# Nanobody mutations against *Rhizobium radiobacter* acyl carrier protein

Target, acyl carrier protein: MNTPDINGAIQNILVEHLYVECKPEDIGLSDSLRADLGVDSLGFVELKEQVEKTFGIVIPDSDFTPDNFATVETVAKLVTKKLGEN

Starting nanobody, numbered sequentially along the chain: QVQLVESGGGLAKPGGSLRLSCVATGTILSILRAGWYRQAPGKDRELVAEINIKDKAKYADSVKGRFTISRDDAKNAVYLQMSDLKSEDTAVYYCNIYVLFVRGGRIVGEEYWGQGTRVTVSS

In silico complex, binder last:
Amino acid sequence: MNTPDINGAIQNILVEHLYVECKPEDIGLSDSLRADLGVDSLGFVELKEQVEKTFGIVIPDSDFTPDNFATVETVAKLVTKKLGEN
Amino acid sequence: QVQLVESGGGLAKPGGSLRLSCVATGTILSILRAGWYRQAPGKDRELVAEINIKDKAKYADSVKGRFTISRDDAKNAVYLQMSDLKSEDTAVYYCNIYVLFVRGGRIVGEEYWGQGTRVTVSS
Repeated sequence: MNTPDINGAIQNILVEHLYVECKPEDIGLSDSLRADLGVDSLGFVELKEQVEKTFGIVIPDSDFTPDNFATVETVAKLVTKKLGEN
Repeated sequence: QVQLVESGGGLAKPGGSLRLSCVATGTILSILRAGWYRQAPGKDRELVAEINIKDKAKYADSVKGRFTISRDDAKNAVYLQMSDLKSEDTAVYYCNIYVLFVRGGRIVGEEYWGQGTRVTVSS
């Protein structure tokens, strides 16, 4: 399993579903989704739903937190955690 | 766009060994999870083994210690090493994978099932 593929999928979601105005590859993995990319409250709900759909996982409300959804990197860590649970 | 090629089934004697292979072809980025299921005549399909992205495996009680699931991400392949085969292992075995791949310039995730590989264990 390749972490860059997970990052790439999240970057694509941000551009194509949340309409972040840049190329997916230009989104820094440590860029703040709220402060640097302008994701608002509705955008975070959409991001959660698209991540669940893309990776075939469930993100419970307890994991839907500002820390977990701060950056591409933190979202990718959450995705990896959920994919690693049996 | 994604296709599974299963191989390795056939006839074995009790105590024997077989190795099942499942290779995913197409524009695959990653296998997110994979498993093997089996269905004997007149019975429901049951999970045999599964393996997640951290290479952690889970097995049905009936095969623990005898079967080993593994994956080779470089080949996009999943394997089931079956040892100490018993007559109750006779079934059609199905590979199941959830993959990330590219469709129309987008990264998508989907589940795929193999067509099935027959394993017969008899003396």

All structures were predicted, and effects on binding were computed from them rather than measured.

## Isoleucine 107 to valine, valine 108 to leucine

This pair of CDR3 mutations was predicted to improve binding, and the candidate became the incumbent. Ile107 had rested on target Gly8 and Ala9; the smaller valine lay against Ala9 and Asn12, hydrogen-bonding to Asn12 through its backbone. Leu108 grazed target Thr54, whereas Val108 had made no steady contact. The binder's Leu100 also reached target Thr54 and its Gly105 bonded to target Asn12, although its Leu29 loosened from target Asp5. The loop may have settled more favorably.

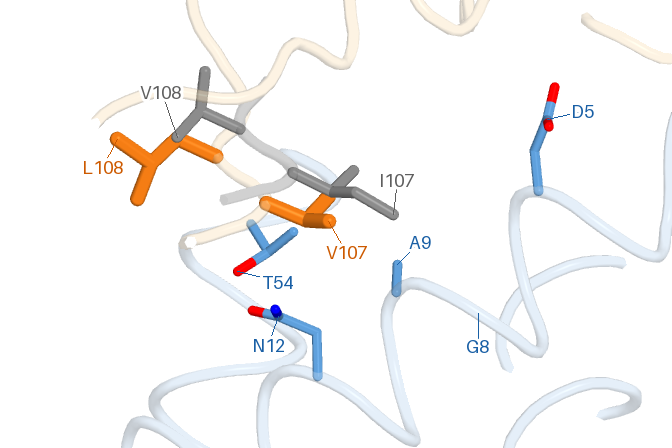
Isoleucine 107 to valine and valine 108 to leucine near target Gly8, Ala9, Asn12 and Thr54, with old side chains gray, new ones orange and target residues blue. The close-ups each come from a single predicted structure, whose polar contacts are dashed; the text follows the consensus of the predictions, so the two can differ.

## Serine 30 to glycine, lysine 56 to tyrosine, tyrosine 98 to proline, valine 107 to threonine

The candidate was expected to be a weaker binder than the incumbent and was dropped. Tyr98 in CDR3 had hydrogen-bonded to the target backbone at Lys53 and Gly56 and packed against Phe55. Proline, which has no hydrogen-bond donor, only lay against target Gly56. Thr107 gave up the bond to target Asn12, while binder positions 30 and 56 remained peripheral. The lost bonds were a plausible cause.

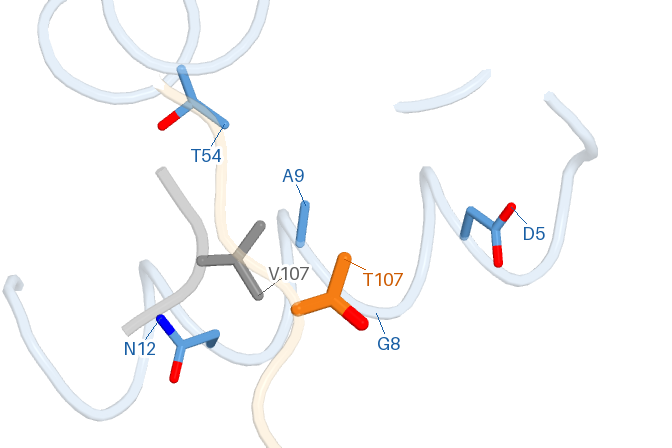
Valine 107 to threonine near target Gly8, Ala9 and Asn12.

## Asparagine 52 to isoleucine, arginine 106 to serine

These mutations were predicted to impair binding severely, and no reliable complex emerged. In the incumbent, Asn52 of CDR2 hydrogen-bonded to the backbone of target Gly84, which an isoleucine side chain cannot do. Arg106 of CDR3 bonded to the backbone of target Glu16 and lay along Glu16 and His17, probably beyond serine's reach.

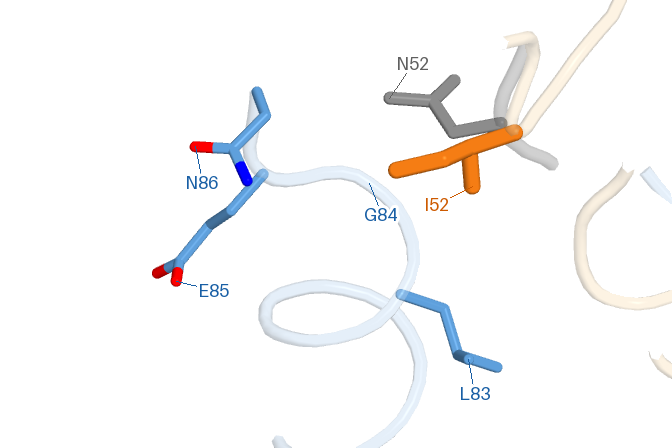
Asparagine 52 to isoleucine, overlaid on the incumbent's pose, near target Leu83, Gly84, Glu85 and Asn86.

## Leucine 29 to tyrosine, leucine 32 to isoleucine

A far weaker binder was expected from these CDR1 mutations, and its placement was uncertain. Leu29 had only brushed target Asp5, but Leu32 had packed against the hydrophobic Phe55 and Leu83 of the target. Isoleucine branches closer to the backbone and may have fitted there poorly, though the bulky Tyr29 could also have contributed.

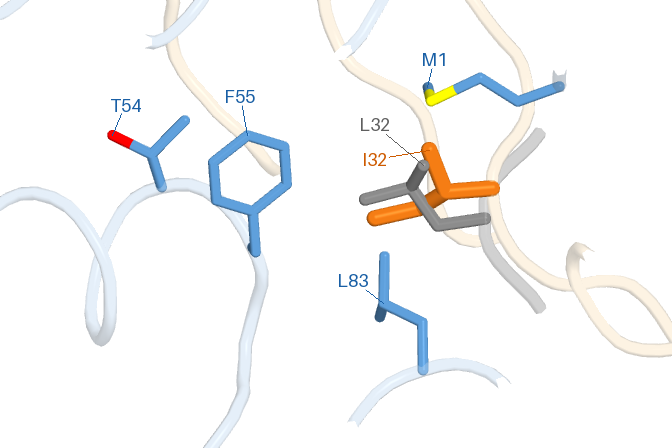
Leucine 32 to isoleucine near target Met1, Thr54, Phe55 and Leu83.

## Leucine 100 to threonine, valine 107 to serine

Predicted binding was greatly impaired, with no dependable pose. The binder's Leu100 had covered target Thr54 and Phe55, and its Val107 had met target Ala9 and Asn12. Both replacements were smaller and more polar, which presumably weakened the hydrophobic packing of CDR3.

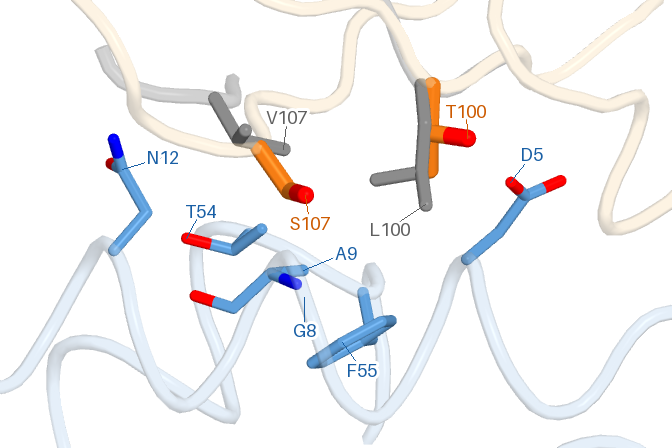
Leucine 100 to threonine and valine 107 to serine, overlaid on the incumbent's pose, near target Ala9, Asn12, Thr54 and Phe55.

## Isoleucine 53 to tyrosine, arginine 106 to asparagine

This candidate was expected to bind much more weakly and could not be placed reliably. Ile53 of CDR2 had nestled among target Met1, Thr80 and Leu83, where an aromatic ring may have been too large. Asn106 lacked the length and positive charge that suited arginine to the region around target Glu16.

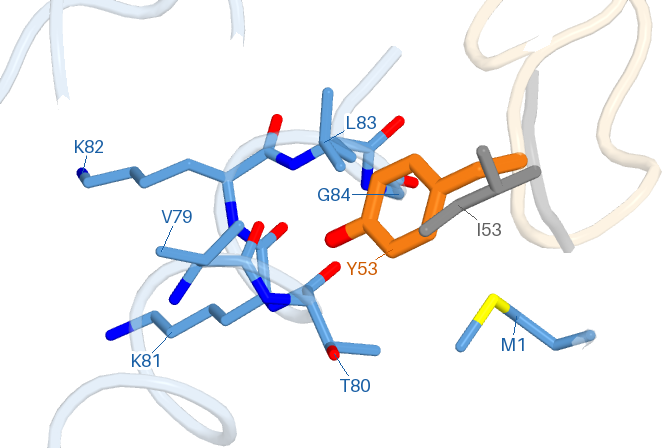
Isoleucine 53 to tyrosine, overlaid on the incumbent's pose, near target Met1, Thr80 and Leu83.

## Leucine 32 to methionine, glycine 105 to aspartate

The prediction was a large impairment of binding, without a well-defined complex. Methionine kept binder position 32 hydrophobic but changed the shape presented to target Phe55 and Leu83. Gly105 of CDR3 had hydrogen-bonded through its backbone to target Asn12; aspartate may have constrained the loop or been repelled by target Glu16.

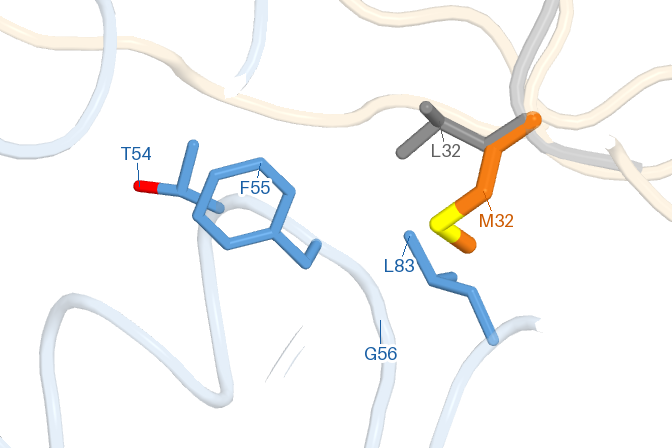
Leucine 32 to methionine, overlaid on the incumbent's pose, near target Phe55 and Leu83.

## Leucine 32 to valine, asparagine 52 to phenylalanine, tyrosine 98 to phenylalanine, valine 107 to isoleucine

Together these were expected to give a far weaker binder, and no credible pose was found. Val32 had less reach toward target Phe55 and Leu83. Neither phenylalanine could replace the side-chain hydrogen bonding of Asn52 and Tyr98 to the target backbone. Ile107 merely restored the binder's starting residue and seemed the least likely cause.

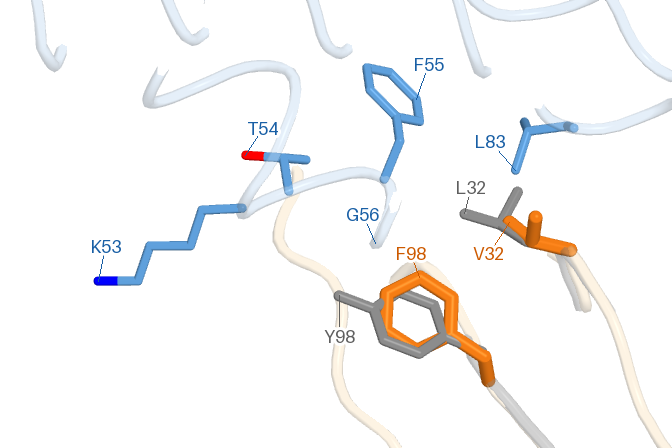
Leucine 32 to valine and tyrosine 98 to phenylalanine, overlaid on the incumbent's pose, near target Lys53, Phe55, Gly56 and Leu83.

## Lysine 54 to phenylalanine, tyrosine 98 to histidine

A stronger binder was expected, and this candidate replaced the incumbent. His98 kept tyrosine's hydrogen bond to the backbone of target Gly56, exchanged the bond to Lys53 for one to the Thr54 backbone, and packed along Thr54, Phe55 and Gly56. Unlike proline and phenylalanine, histidine offered a polar ring for this exposed backbone. In CDR2, Phe54 extended lysine's contact with target Gly84 to Thr80. The binder's Leu29 and Leu100 also settled against target Asp5, although its Gly105 lost the bond to target Asn12. Either mutation could have supplied the gain.

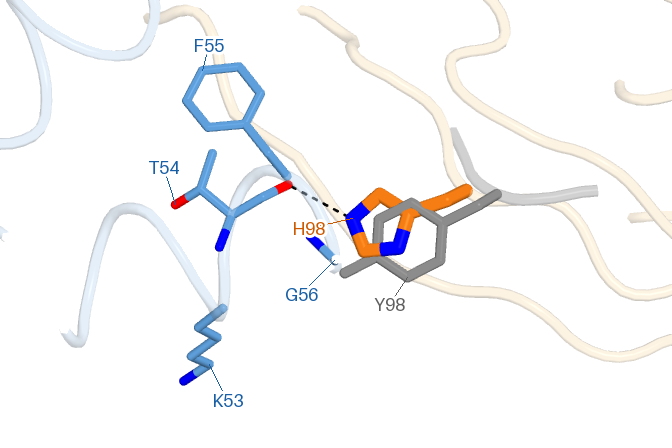
Tyrosine 98 to histidine near target Lys53, Thr54, Phe55 and Gly56.

## Phenylalanine 54 to leucine, aspartate 55 to glycine, valine 102 to serine, valine 107 to isoleucine

These mutations were predicted to improve binding and were carried into a new incumbent. Val107 had by then shifted onto target Gly8 and Ala9, and the restored isoleucine reached Asp5 as well, apparently covering more of this helix. Leu54 retained target Gly84 but not Thr80, and the binder's Arg106 gained packing against target Glu16. Binder positions 55 and 102 made no steady contact before or after, so any effect of theirs was probably indirect.

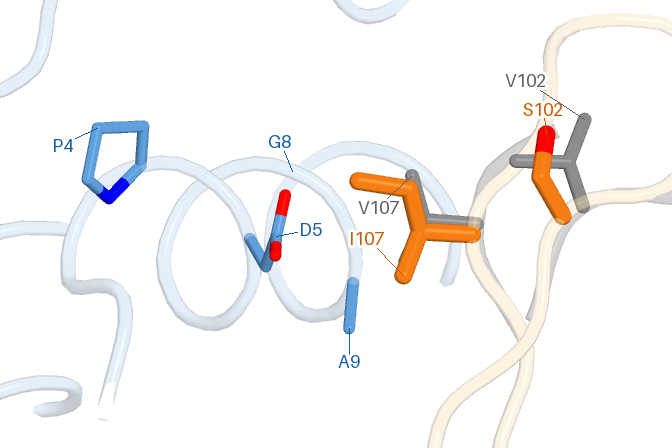
Valine 107 to isoleucine and valine 102 to serine, with target Pro4, Asp5, Gly8 and Ala9.

## Isoleucine 53 to threonine, lysine 56 to leucine, leucine 100 to isoleucine, isoleucine 107 to asparagine

The candidate was expected to be a much weaker binder and lacked a trustworthy pose. Polar residues replaced Ile53, which had packed on target Met1 and Leu83, and Ile107, which had covered target Asp5, Gly8 and Ala9. Ile100 altered the shape facing target Asp5 and Phe55, while the binder's Lys56 had been marginal. Lost hydrophobic packing was a likely explanation.

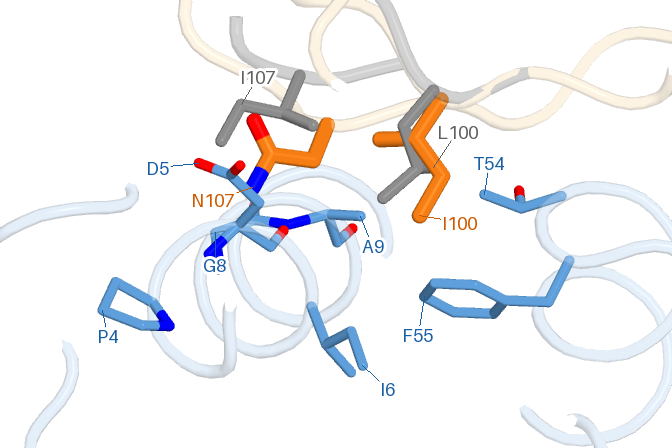
Leucine 100 to isoleucine and isoleucine 107 to asparagine, overlaid on the incumbent's pose, near target Asp5, Gly8, Ala9 and Phe55.

## Isoleucine 53 to leucine, lysine 56 to arginine, alanine 57 to aspartate, arginine 106 to tyrosine

This set was predicted to impair binding sharply. Leu53 preserved the packing on target Met1 and Leu83, Arg56 gained a hydrogen bond to the backbone of target Gly84, and Asp57, like alanine, only skimmed target Asn86. Tyr106 lay against target Asn12, Glu16 and Pro24, but made a neutral hydrogen bond to Glu16 where arginine had formed a salt bridge. Losing that charge pairing, and adding an aspartate near an acidic target, may have outweighed the new contacts.

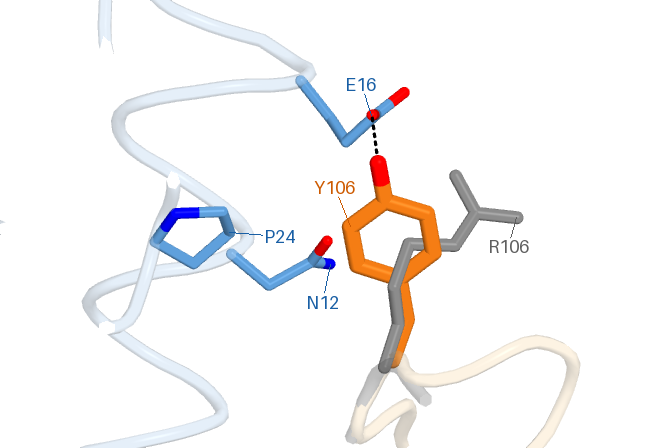
Arginine 106 to tyrosine near target Asn12, Glu16 and Pro24.

## Leucine 32 to isoleucine, arginine 33 to lysine

Though chemically conservative, these CDR1 mutations were expected to produce a far weaker binder. Ile32 still touched target Phe55 and Leu83 and added Met1. Lys33 hydrogen-bonded to the backbone of target Gly56, which arginine had only grazed, while the binder's His98 lost its own bond there. That exchange hardly accounted for so large a decline.

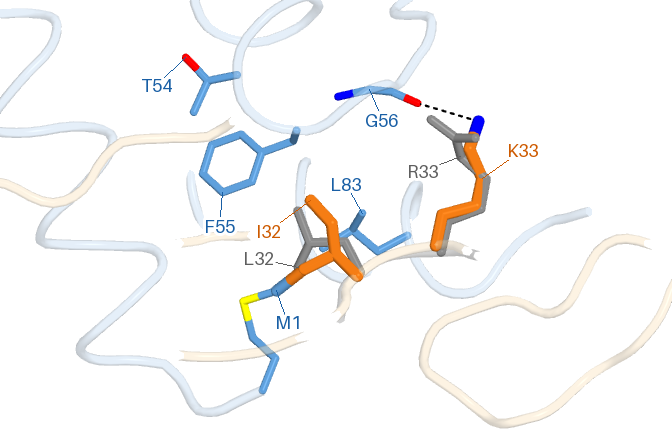
Leucine 32 to isoleucine and arginine 33 to lysine near target Met1, Phe55, Gly56 and Leu83.

## Leucine 32 to histidine, arginine 106 to threonine

Binding was predicted to be severely impaired, and the complex was left unresolved. His32 brought a polar ring to the site facing target Phe55 and Leu83, while the short, neutral Thr106 could not form a salt bridge with target Glu16. Either might have sufficed.

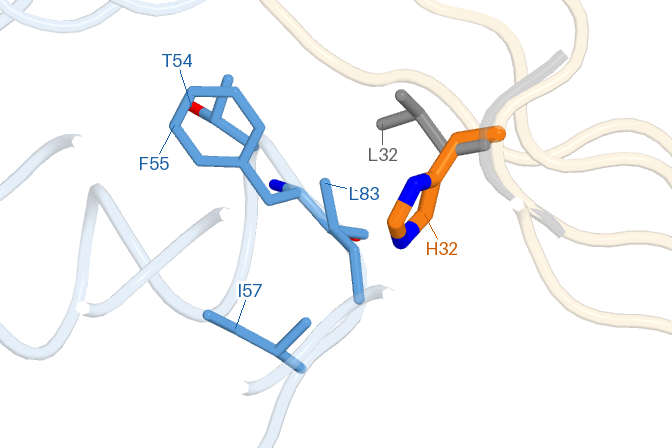
Leucine 32 to histidine, overlaid on the incumbent's pose, near target Phe55, Ile57 and Leu83.

## Leucine 32 to aspartate, arginine 106 to histidine

The expectation was a much weaker binder, with no convincing pose. Burying the charge of Asp32 against target Phe55 and Leu83 would probably be costly. His106, shorter than arginine and mostly uncharged, was an unlikely substitute at target Glu16.

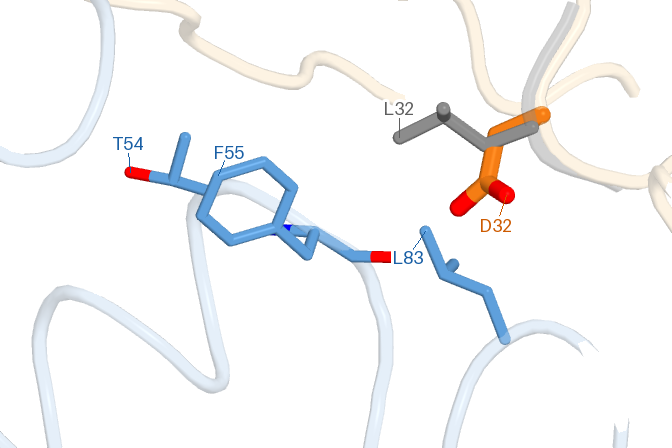
Leucine 32 to aspartate, overlaid on the incumbent's pose, near target Thr54, Phe55 and Leu83.

## Leucine 29 to isoleucine, leucine 32 to isoleucine

Exchanging these leucines for their isomer was predicted to impair binding heavily. Ile29 stayed on target Asp5, and Ile32 added target Met1 to Phe55 and Leu83, while the binder's Asn52 lost its packing on target Gly84. The contacts explained little, but every candidate carrying Ile32 had fared far worse than its incumbent, suggesting that leucine's exact shape mattered.

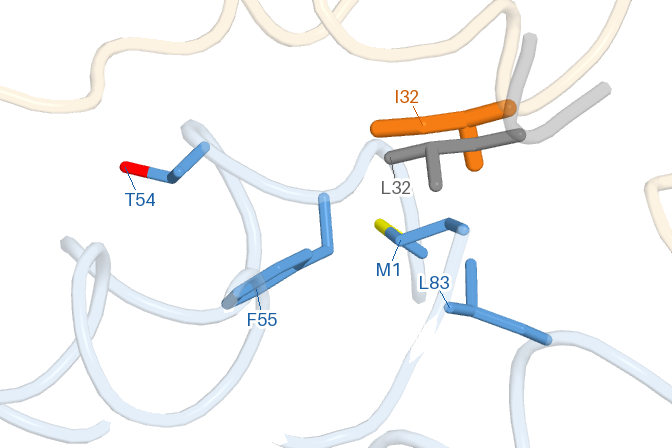
Leucine 32 to isoleucine near target Met1, Thr54, Phe55 and Leu83.

## The final design and the target's preferences

The best design was the last incumbent, which had a confidently modelled interface and was expected to be a far stronger binder than the starting nanobody. It differed from the start by lysine 54 to leucine, aspartate 55 to glycine, tyrosine 98 to histidine, valine 102 to serine and valine 108 to leucine.

Final sequence: QVQLVESGGGLAKPGGSLRLSCVATGTILSILRAGWYRQAPGKDRELVAEINILGKAKYADSVKGRFTISRDDAKNAVYLQMSDLKSEDTAVYYCNIHVLFSRGGRILGEEYWGQGTRVTVSS

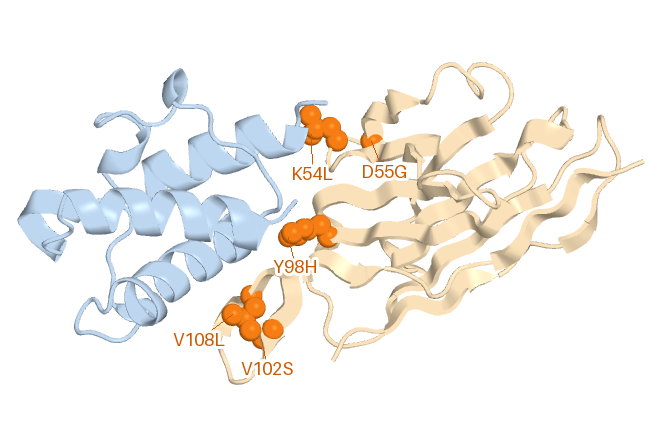
The final complex, with the target pale blue, the binder pale orange and side chains that differ from the start as orange spheres.

No mutation was tested alone, so preferences at individual positions remained inferences. The predictions favored aliphatic binder residues over the target's hydrophobic patch: Leu32 on Phe55 and Leu83, Ile53 on Met1 and Leu83, and Leu100 on Phe55. Along the target's first helix, they favored the binder's Leu29 at Asp5, isoleucine or valine at binder position 107 over the small Gly8 and Ala9, and the long, positive Arg106 opposite Glu16. Exposed target backbone was matched by polar binder side chains, with His98 at Thr54 and Gly56, and Asn52 at Gly84, where the binder's Leu54 added packing.

The predictions argued against replacing the binder's Leu32, even with a similar residue, or its Arg106. They also disfavored polar residues at binder positions 53, 100 and 107, and side chains unable to hydrogen-bond at positions 52 and 98.